Client: Which surface of the target does this nanobody cover? The target is an HTH cro/C1-type domain-containing protein from Herpetosiphon.

Target sequence: MSKRIFRNNLDEIMWRRKIQVTDLSKLTNISQSRISAIKNNPYINLTSDTIARFCEALGISLADFGDLVEIEENPESKIELAHLTAA

Starting nanobody: QVQLVESGGGLVQAGGSLRLSCAASGFTVRSAVMWWYRQAPGKEREWVAAISSDSGTTWYADSVKGRFTISRDNAKNTVYLQMNSLKPEDTAVYYCNVYLSSGSLRGSDYWGQGTQVTVSA

Co-folded model of the target and the binder:
């Protein structure tokens, strides 16, 4: 059975818009360390407040921020996914 | 049709001031996050300032904080960049930018043609 998980696009957005972690921290009021964690792990769990802060500050839609991607569930992928989403 | 037109650039001595304008059409500046970028010769385009939709919250790159002020006039659908205490390193083409999406769909960046600012020693 396949499963859909959320994958954020923050790293690509920052690269395309030439926005550094320090700048985005000012724009969102999210710590630099949290922003680095999010851009370096696109599967990290996010609160609705965090998503809203990025979208509002960057002036982007939810569709710009991330995608639902399909994965095949099996014993190995379940273990790997649990580690990624545990953050 | 989305269009951004920058104006107000020119030659100024170090320590001087300029005010850039960005006249927008095809969308309402009130409802968008508006951005200023600049690009010096031989360098990558870099972010300078931004102003939030509705609230008027403003943000600045460290290199310009305290010297530049972004603002907008919703009635004129225009965004401004007031540049004070200009330095030769502020010499660049300045671009106005907006990212717009249609509903929940992915959007696109829109850029003006840019306006040249030259700061002489």
């Amino acid at each position: 059975m396949s499963k859909r998980i959320f994958r954020n696009n923050l790293d690509e957005i920052m690269w395309r818009r030439k926005i550094q972690v320090t700048d985005l921290s000012k724009l969102t009021n999210i710590s630099q360390s949290r922003i680095s964690a999010i851009k370096n792990n696109p599967y990290i769990n996010l609160t609705s407040d965090t998503i809203a802060r990025f979208c509002e500050a960057l002036g982007i839609s939810l569709a710009d921020f991330g995608d639902l991607v399909e994965i095949e569930e099996n014993p190995e992928s379940k273990i790997e996914l649990a580690h990624l989403t545990a953050a | 049709q989305v269009q951004l037109v920058e104006s107000g650039g020119g030659l100024v001595q170090a320590g001087g001031s300029l005010r850039l304008s960005c006249a927008a059409s095809g969308f309402t500046v009130r409802s968008a996050v508006m951005w200023w970028y600049r690009q010096a010769p031989g360098k990558e385009r870099e972010w300078v300032a931004a102003i939030s939709s509705d609230s008027g919250t403003t943000w600045y790159a460290d290199s310009v904080k305290g010297r530049f002020t972004i603002s907008r006039d919703n009635a004129k659908n225009t965004v401004y960049l007031q540049m004070n205490s200009l330095k030769p390193e502020d010499t660049a083409v300045y671009y106005c930018n907006v990212y717009l999406s249609s509903g929940s769909l992915r959007g696109s960046d829109y850029w003006g043609q840019g306006t040249q600012v030259t700061v002489s020693a």

Consultant: It covers a patch of mostly helices and loops, where the target's hydrophobic I19, L27, L58 and I60 lie among charged R17, D23, K26, D64 and D67. Numbering is sequential along each chain, without an antibody scheme. The structures, and every verdict on binding, are computed rather than measured.

Client: In the first round, is binding impaired by W35→Q?

Consultant: Yes, it is predicted to be severely impaired, so the starting design remains the parent. In CDR1, W35 rests against target R17, I19, L27 and L58. With glutamine, no reliable binding pose emerges, probably because a smaller, polar side chain cannot cover that largely hydrophobic patch.

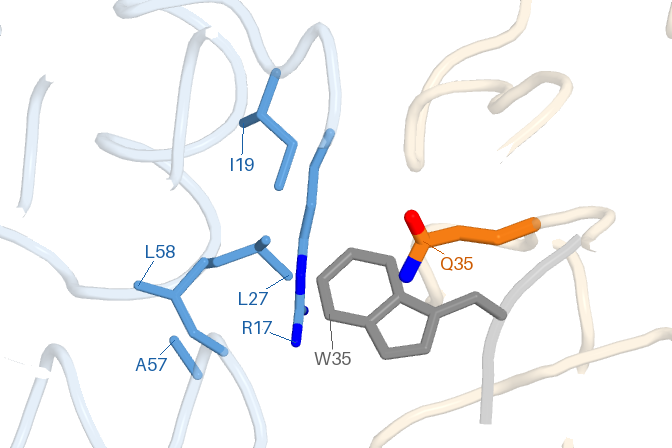
W35→Q, with the old side chain gray, the new one orange, and target R17, I19, L27, A57 and L58 blue. The close-ups each come from a single predicted structure, whose polar contacts are dashed; a bond that most other predictions lack is treated as absent in the text.

Client: Could S104→P/L105→P give the binder a tighter hold?

Consultant: No, the modelled hold stays similar, and the parent is kept. These CDR3 prolines give up S104's glancing contact with target A63 and L105's backbone hydrogen bond to target S61. Binder S101 gains a bond to that serine's backbone, which may compensate.

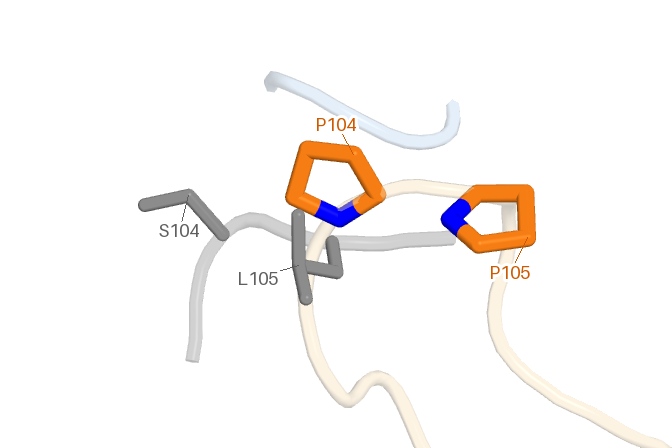
S104→P/L105→P, with the old binder laid onto the new pose and no target residue near enough to draw.

Client: Following Y99→A, how does the binder compare with the parent?

Consultant: It is predicted to bind far worse. Y99 in CDR3 lies against target I60 and D64 and hydrogen-bonds to the latter. Alanine yields no convincing complex, suggesting that removing the ring leaves a gap.

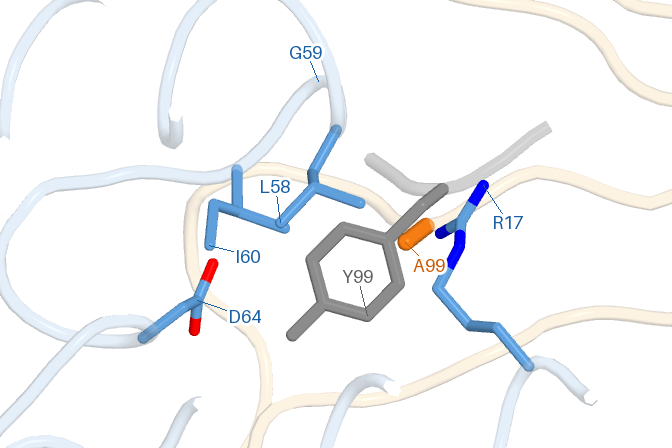
Y99→A beside target R17, I60 and D64.

Client: How does V33→T stack up against the parent?

Consultant: Roughly level in predicted binding, so valine stays. V33 in CDR1 touches target G59, whereas the similarly shaped threonine makes no lasting contact. That touch alone seems to contribute little.

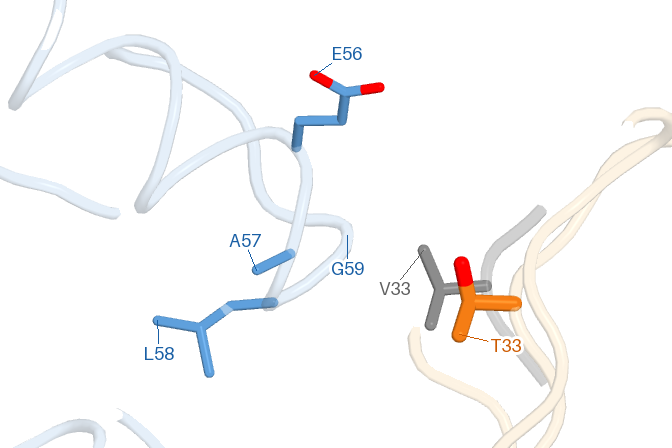
V33→T beside target E56, A57, L58 and G59.

Client: Does the S53→A variant bind less or more avidly?

Consultant: More avidly, by prediction, and it becomes the parent. Neither residue at this CDR2 position steadily touches the target, and binder R106 loses its salt bridge to target D67. The contacts do not explain the gain.

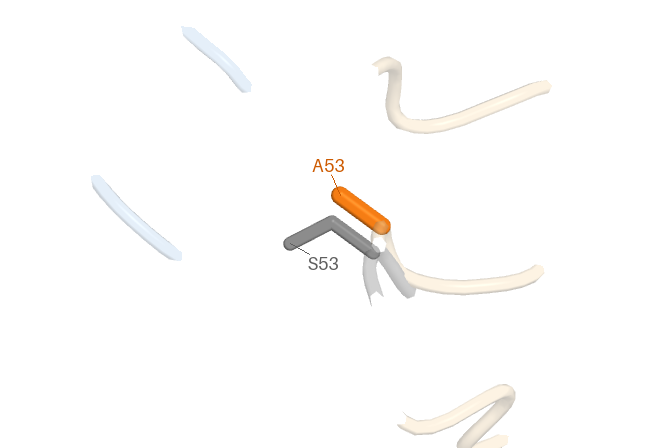
S53→A, with no target residue near enough to draw.

Client: Is binding impaired by Y99→D?

Consultant: Yes, the predicted loss is large. In this parent the ring meets target R17, I60 and D64, while aspartate gives no dependable pose. It probably both sacrifices that packing and repels target D64.

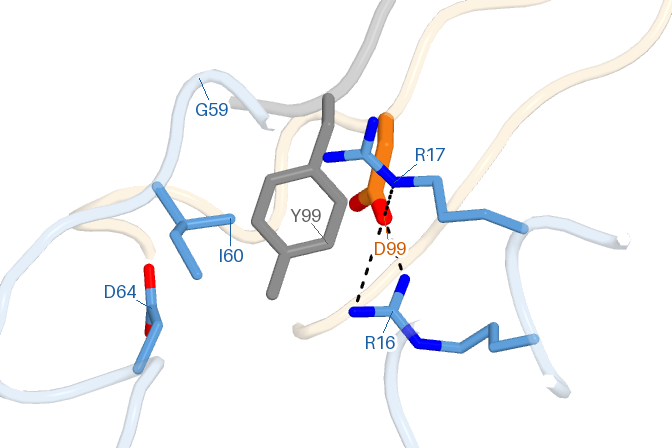
Y99→D beside target R16, R17, I60 and D64.

Client: Could Y99→F/L105→G tighten the hold?

Consultant: Yes, a tighter hold is predicted, and both substitutions carry forward. Phenylalanine keeps the packing against target R17, I60 and D64, so tyrosine's hydrogen bond looks dispensable. Glycine, like leucine before it, only grazes target S61, A63 and D64, while binder R106 regains its salt bridge to target D67. Neither substitution can be credited alone.

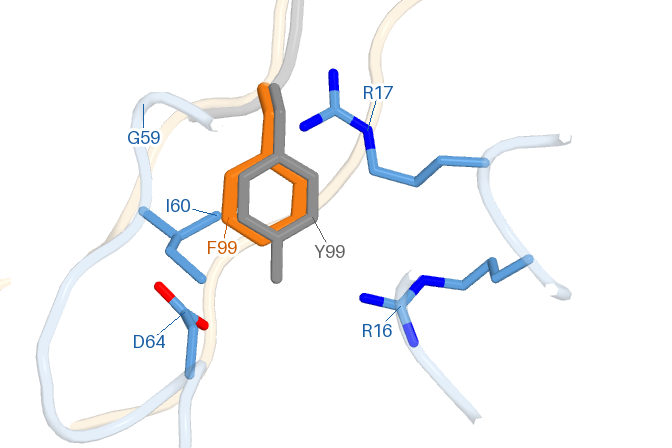
Y99→F beside target R16, R17, I60 and D64.

Client: Following S101→G/R106→S, how does binding compare?

Consultant: It is computed to be much worse than the parent's. In CDR3, S101 hydrogen-bonds to target S61 and D64, while R106 bonds to the backbone of target A63, leans on A63 and D64, and pairs with D67. Both replacements merely brush target D64, and binder G107 loses its bond there. Dismantling this polar network probably explains the drop, though each substitution's share is unknown.

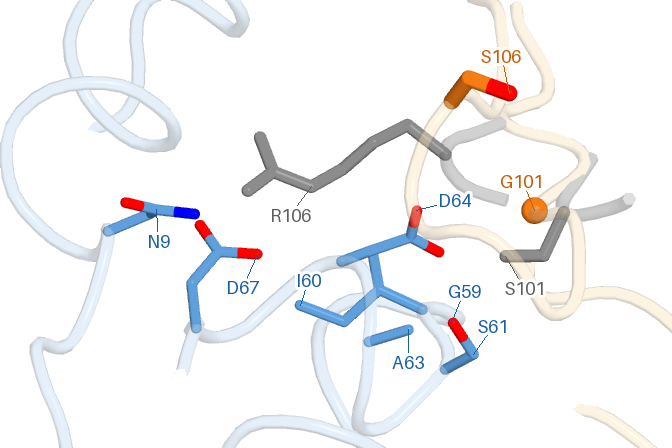
S101→G/R106→S beside target S61, A63, D64 and D67.

Client: Where does G107→A stand against the parent?

Consultant: Far behind in predicted binding. This CDR3 position keeps its backbone hydrogen bond to target D64, but alanine now also presses against that residue. Binder F99 loses contact with target D64 and meets R16, so the added methyl may displace the ring.

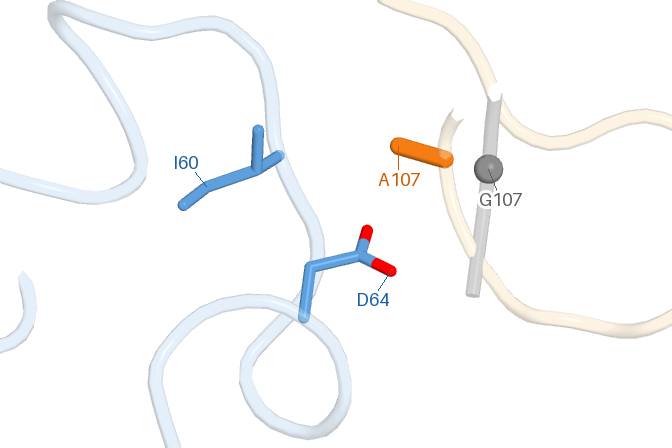
G107→A beside target I60 and D64.

Client: Can you tell me whether W59→V binds less or more avidly?

Consultant: More avidly in the model, making it the new parent. In CDR2, tryptophan touches only target L27 at this stage, whereas valine nestles against D23, K26 and L27. Binder W47 gains target K18 and I19, and binder V33 gains target L58. However, binder W35 loses target L27 and L58, and binder D62 loses its salt bridge to target K26. The compact side chain may let the interface settle more favorably.

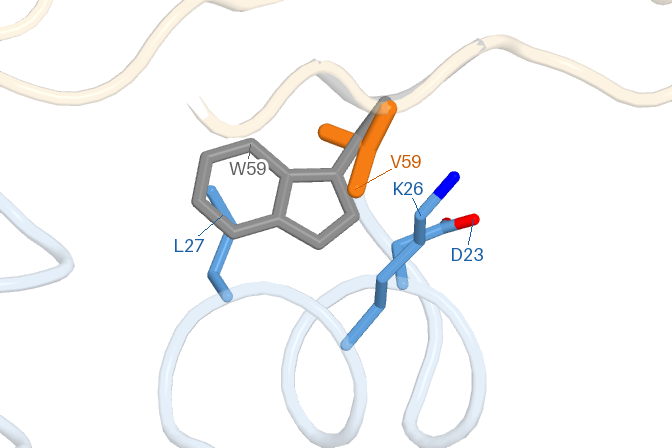
W59→V beside target D23, K26 and L27, with the old binder laid onto the new pose.

Client: Does F99→L/G105→A impair binding in the next round?

Consultant: Yes, predicted binding weakens, so the parent stands. Leucine keeps the ring's contact with target I60 but loses D64, while alanine preserves glycine's backbone bond to target S61. The missing ring is a plausible cause, though the substitutions are not separated.

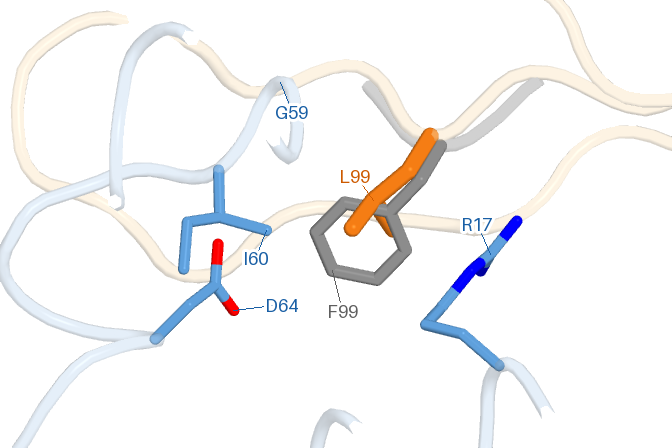
F99→L beside target R17, G59, I60 and D64.

Client: Could G107→A give the current parent a tighter hold?

Consultant: No, a much looser hold is expected. The backbone bond to target D64 survives, but binder F99 again leaves that residue, now meeting target R16 and R17. Binder T57 and T58 lose target K26, and binder K65 brings a like charge near it. There seems to be little room for a side chain here.

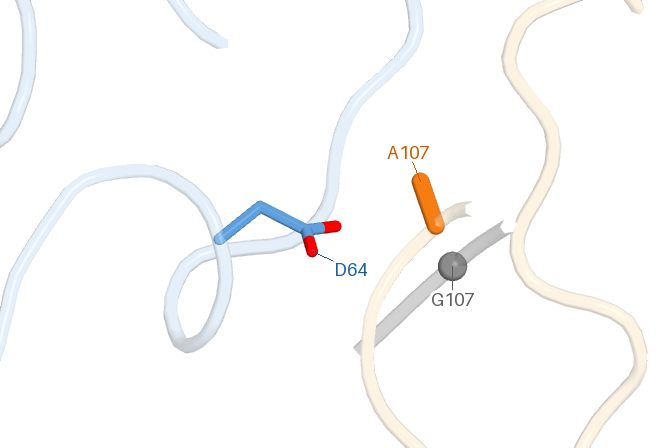
G107→A beside target D64.

Client: After V33→Q, how does the binder compare with the parent?

Consultant: It is predicted to bind far worse. Valine sits against target L58 and G59, and glutamine leaves no trustworthy pose. Since threonine is tolerated in an earlier parent, length or shape is a likelier problem than polarity alone.

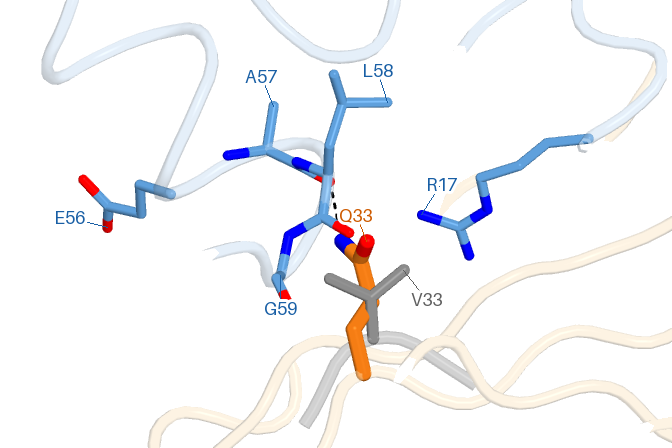
V33→Q beside target R17, A57, L58 and G59.

Client: How does T57→Y stack up?

Consultant: Far behind the parent in computed binding. T57 in CDR2 fits against target K26 and L27, but tyrosine finds no stable contact. Binder T58 loses its backbone bond to target K26, and binder W47 loses target I19. The ring may be too bulky for this spot.

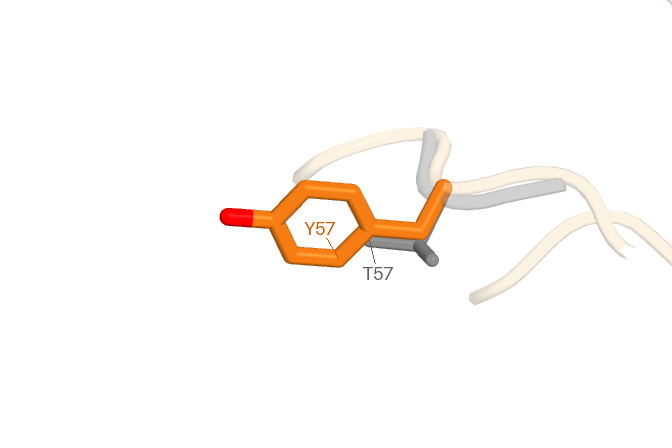
T57→Y, with the old binder laid onto the new pose and no target residue near enough to draw.

Client: Does V59→W/G105→L bind less or more avidly than the parent?

Consultant: Less avidly, by prediction, so neither reversion is kept. Tryptophan bonds to the backbone of target K26 and touches L27, but lacks valine's packing on D23 and K26. Leucine loses glycine's backbone bond to target S61. Binder W47 also loses target K18 and I19. These losses apparently outweigh binder W35's recovered packing and a new salt bridge from binder E44 to target K18.

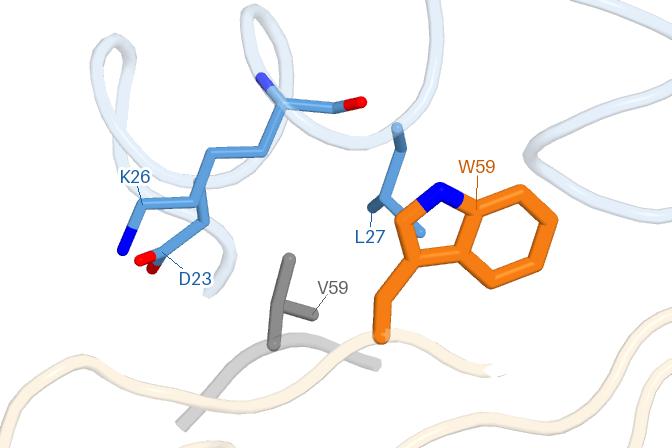
V59→W beside target D23, K26 and L27.

Client: Is binding impaired by V59→M/S101→N?

Consultant: Yes, greatly, according to the prediction. Methionine keeps target K26 and L27 but loses D23. Asparagine still hydrogen-bonds to target S61 and D64, though no longer to the serine's backbone. Binder W47 and T57 lose packing, while salt bridges form to target K26 and R16. Either longer side chain could be disturbing the fit.

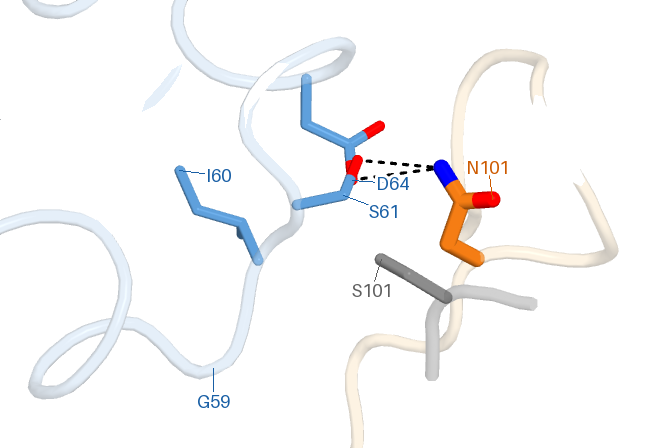
S101→N beside target G59, I60, S61 and D64.

Client: Which design is best overall?

Consultant: The one carrying S53→A/W59→V/Y99→F/L105→G. It is predicted to bind far better than the start, with a confidently modelled interface.

Final nanobody: QVQLVESGGGLVQAGGSLRLSCAASGFTVRSAVMWWYRQAPGKEREWVAAISADSGTTVYADSVKGRFTISRDNAKNTVYLQMNSLKPEDTAVYYCNVFLSSGSGRGSDYWGQGTQVTVSA

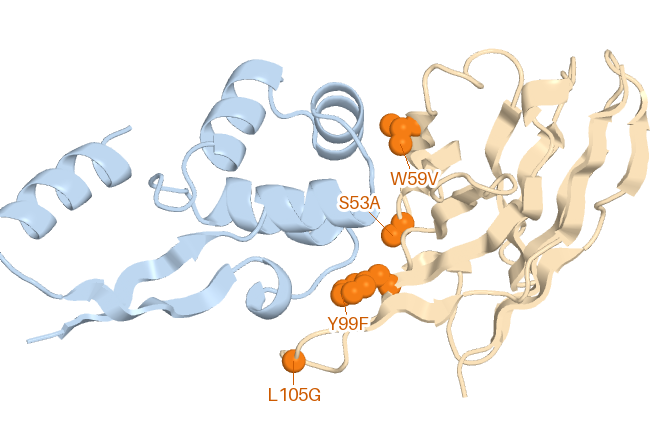
The whole final complex, target pale blue and binder pale orange, with side chains that differ from the start as orange spheres.

Client: What does this target want from a binder?

Consultant: The predictions favor aromatic packing, with binder W35 against target R17 and I19, and binder F99 against target I60 and D64. Binder Y37, N97 and D109 supply polar partners for target R17, though no round varies them.

Along target S61, A63, D64 and D67, they favor the binder's small hydrogen-bonding S101, positively charged R106 and glycine at 107. Near target K26 and L27, they favor the binder's compact, branched T57 and V59, and a similar shape suits binder position 33. Binder A53 helps for unclear reasons, and G105 is never assessed alone.

They argue against removing the rings at binder positions 35 and 99, stripping CDR3's polar contacts, or adding bulk at 33, 57, 59 or 107.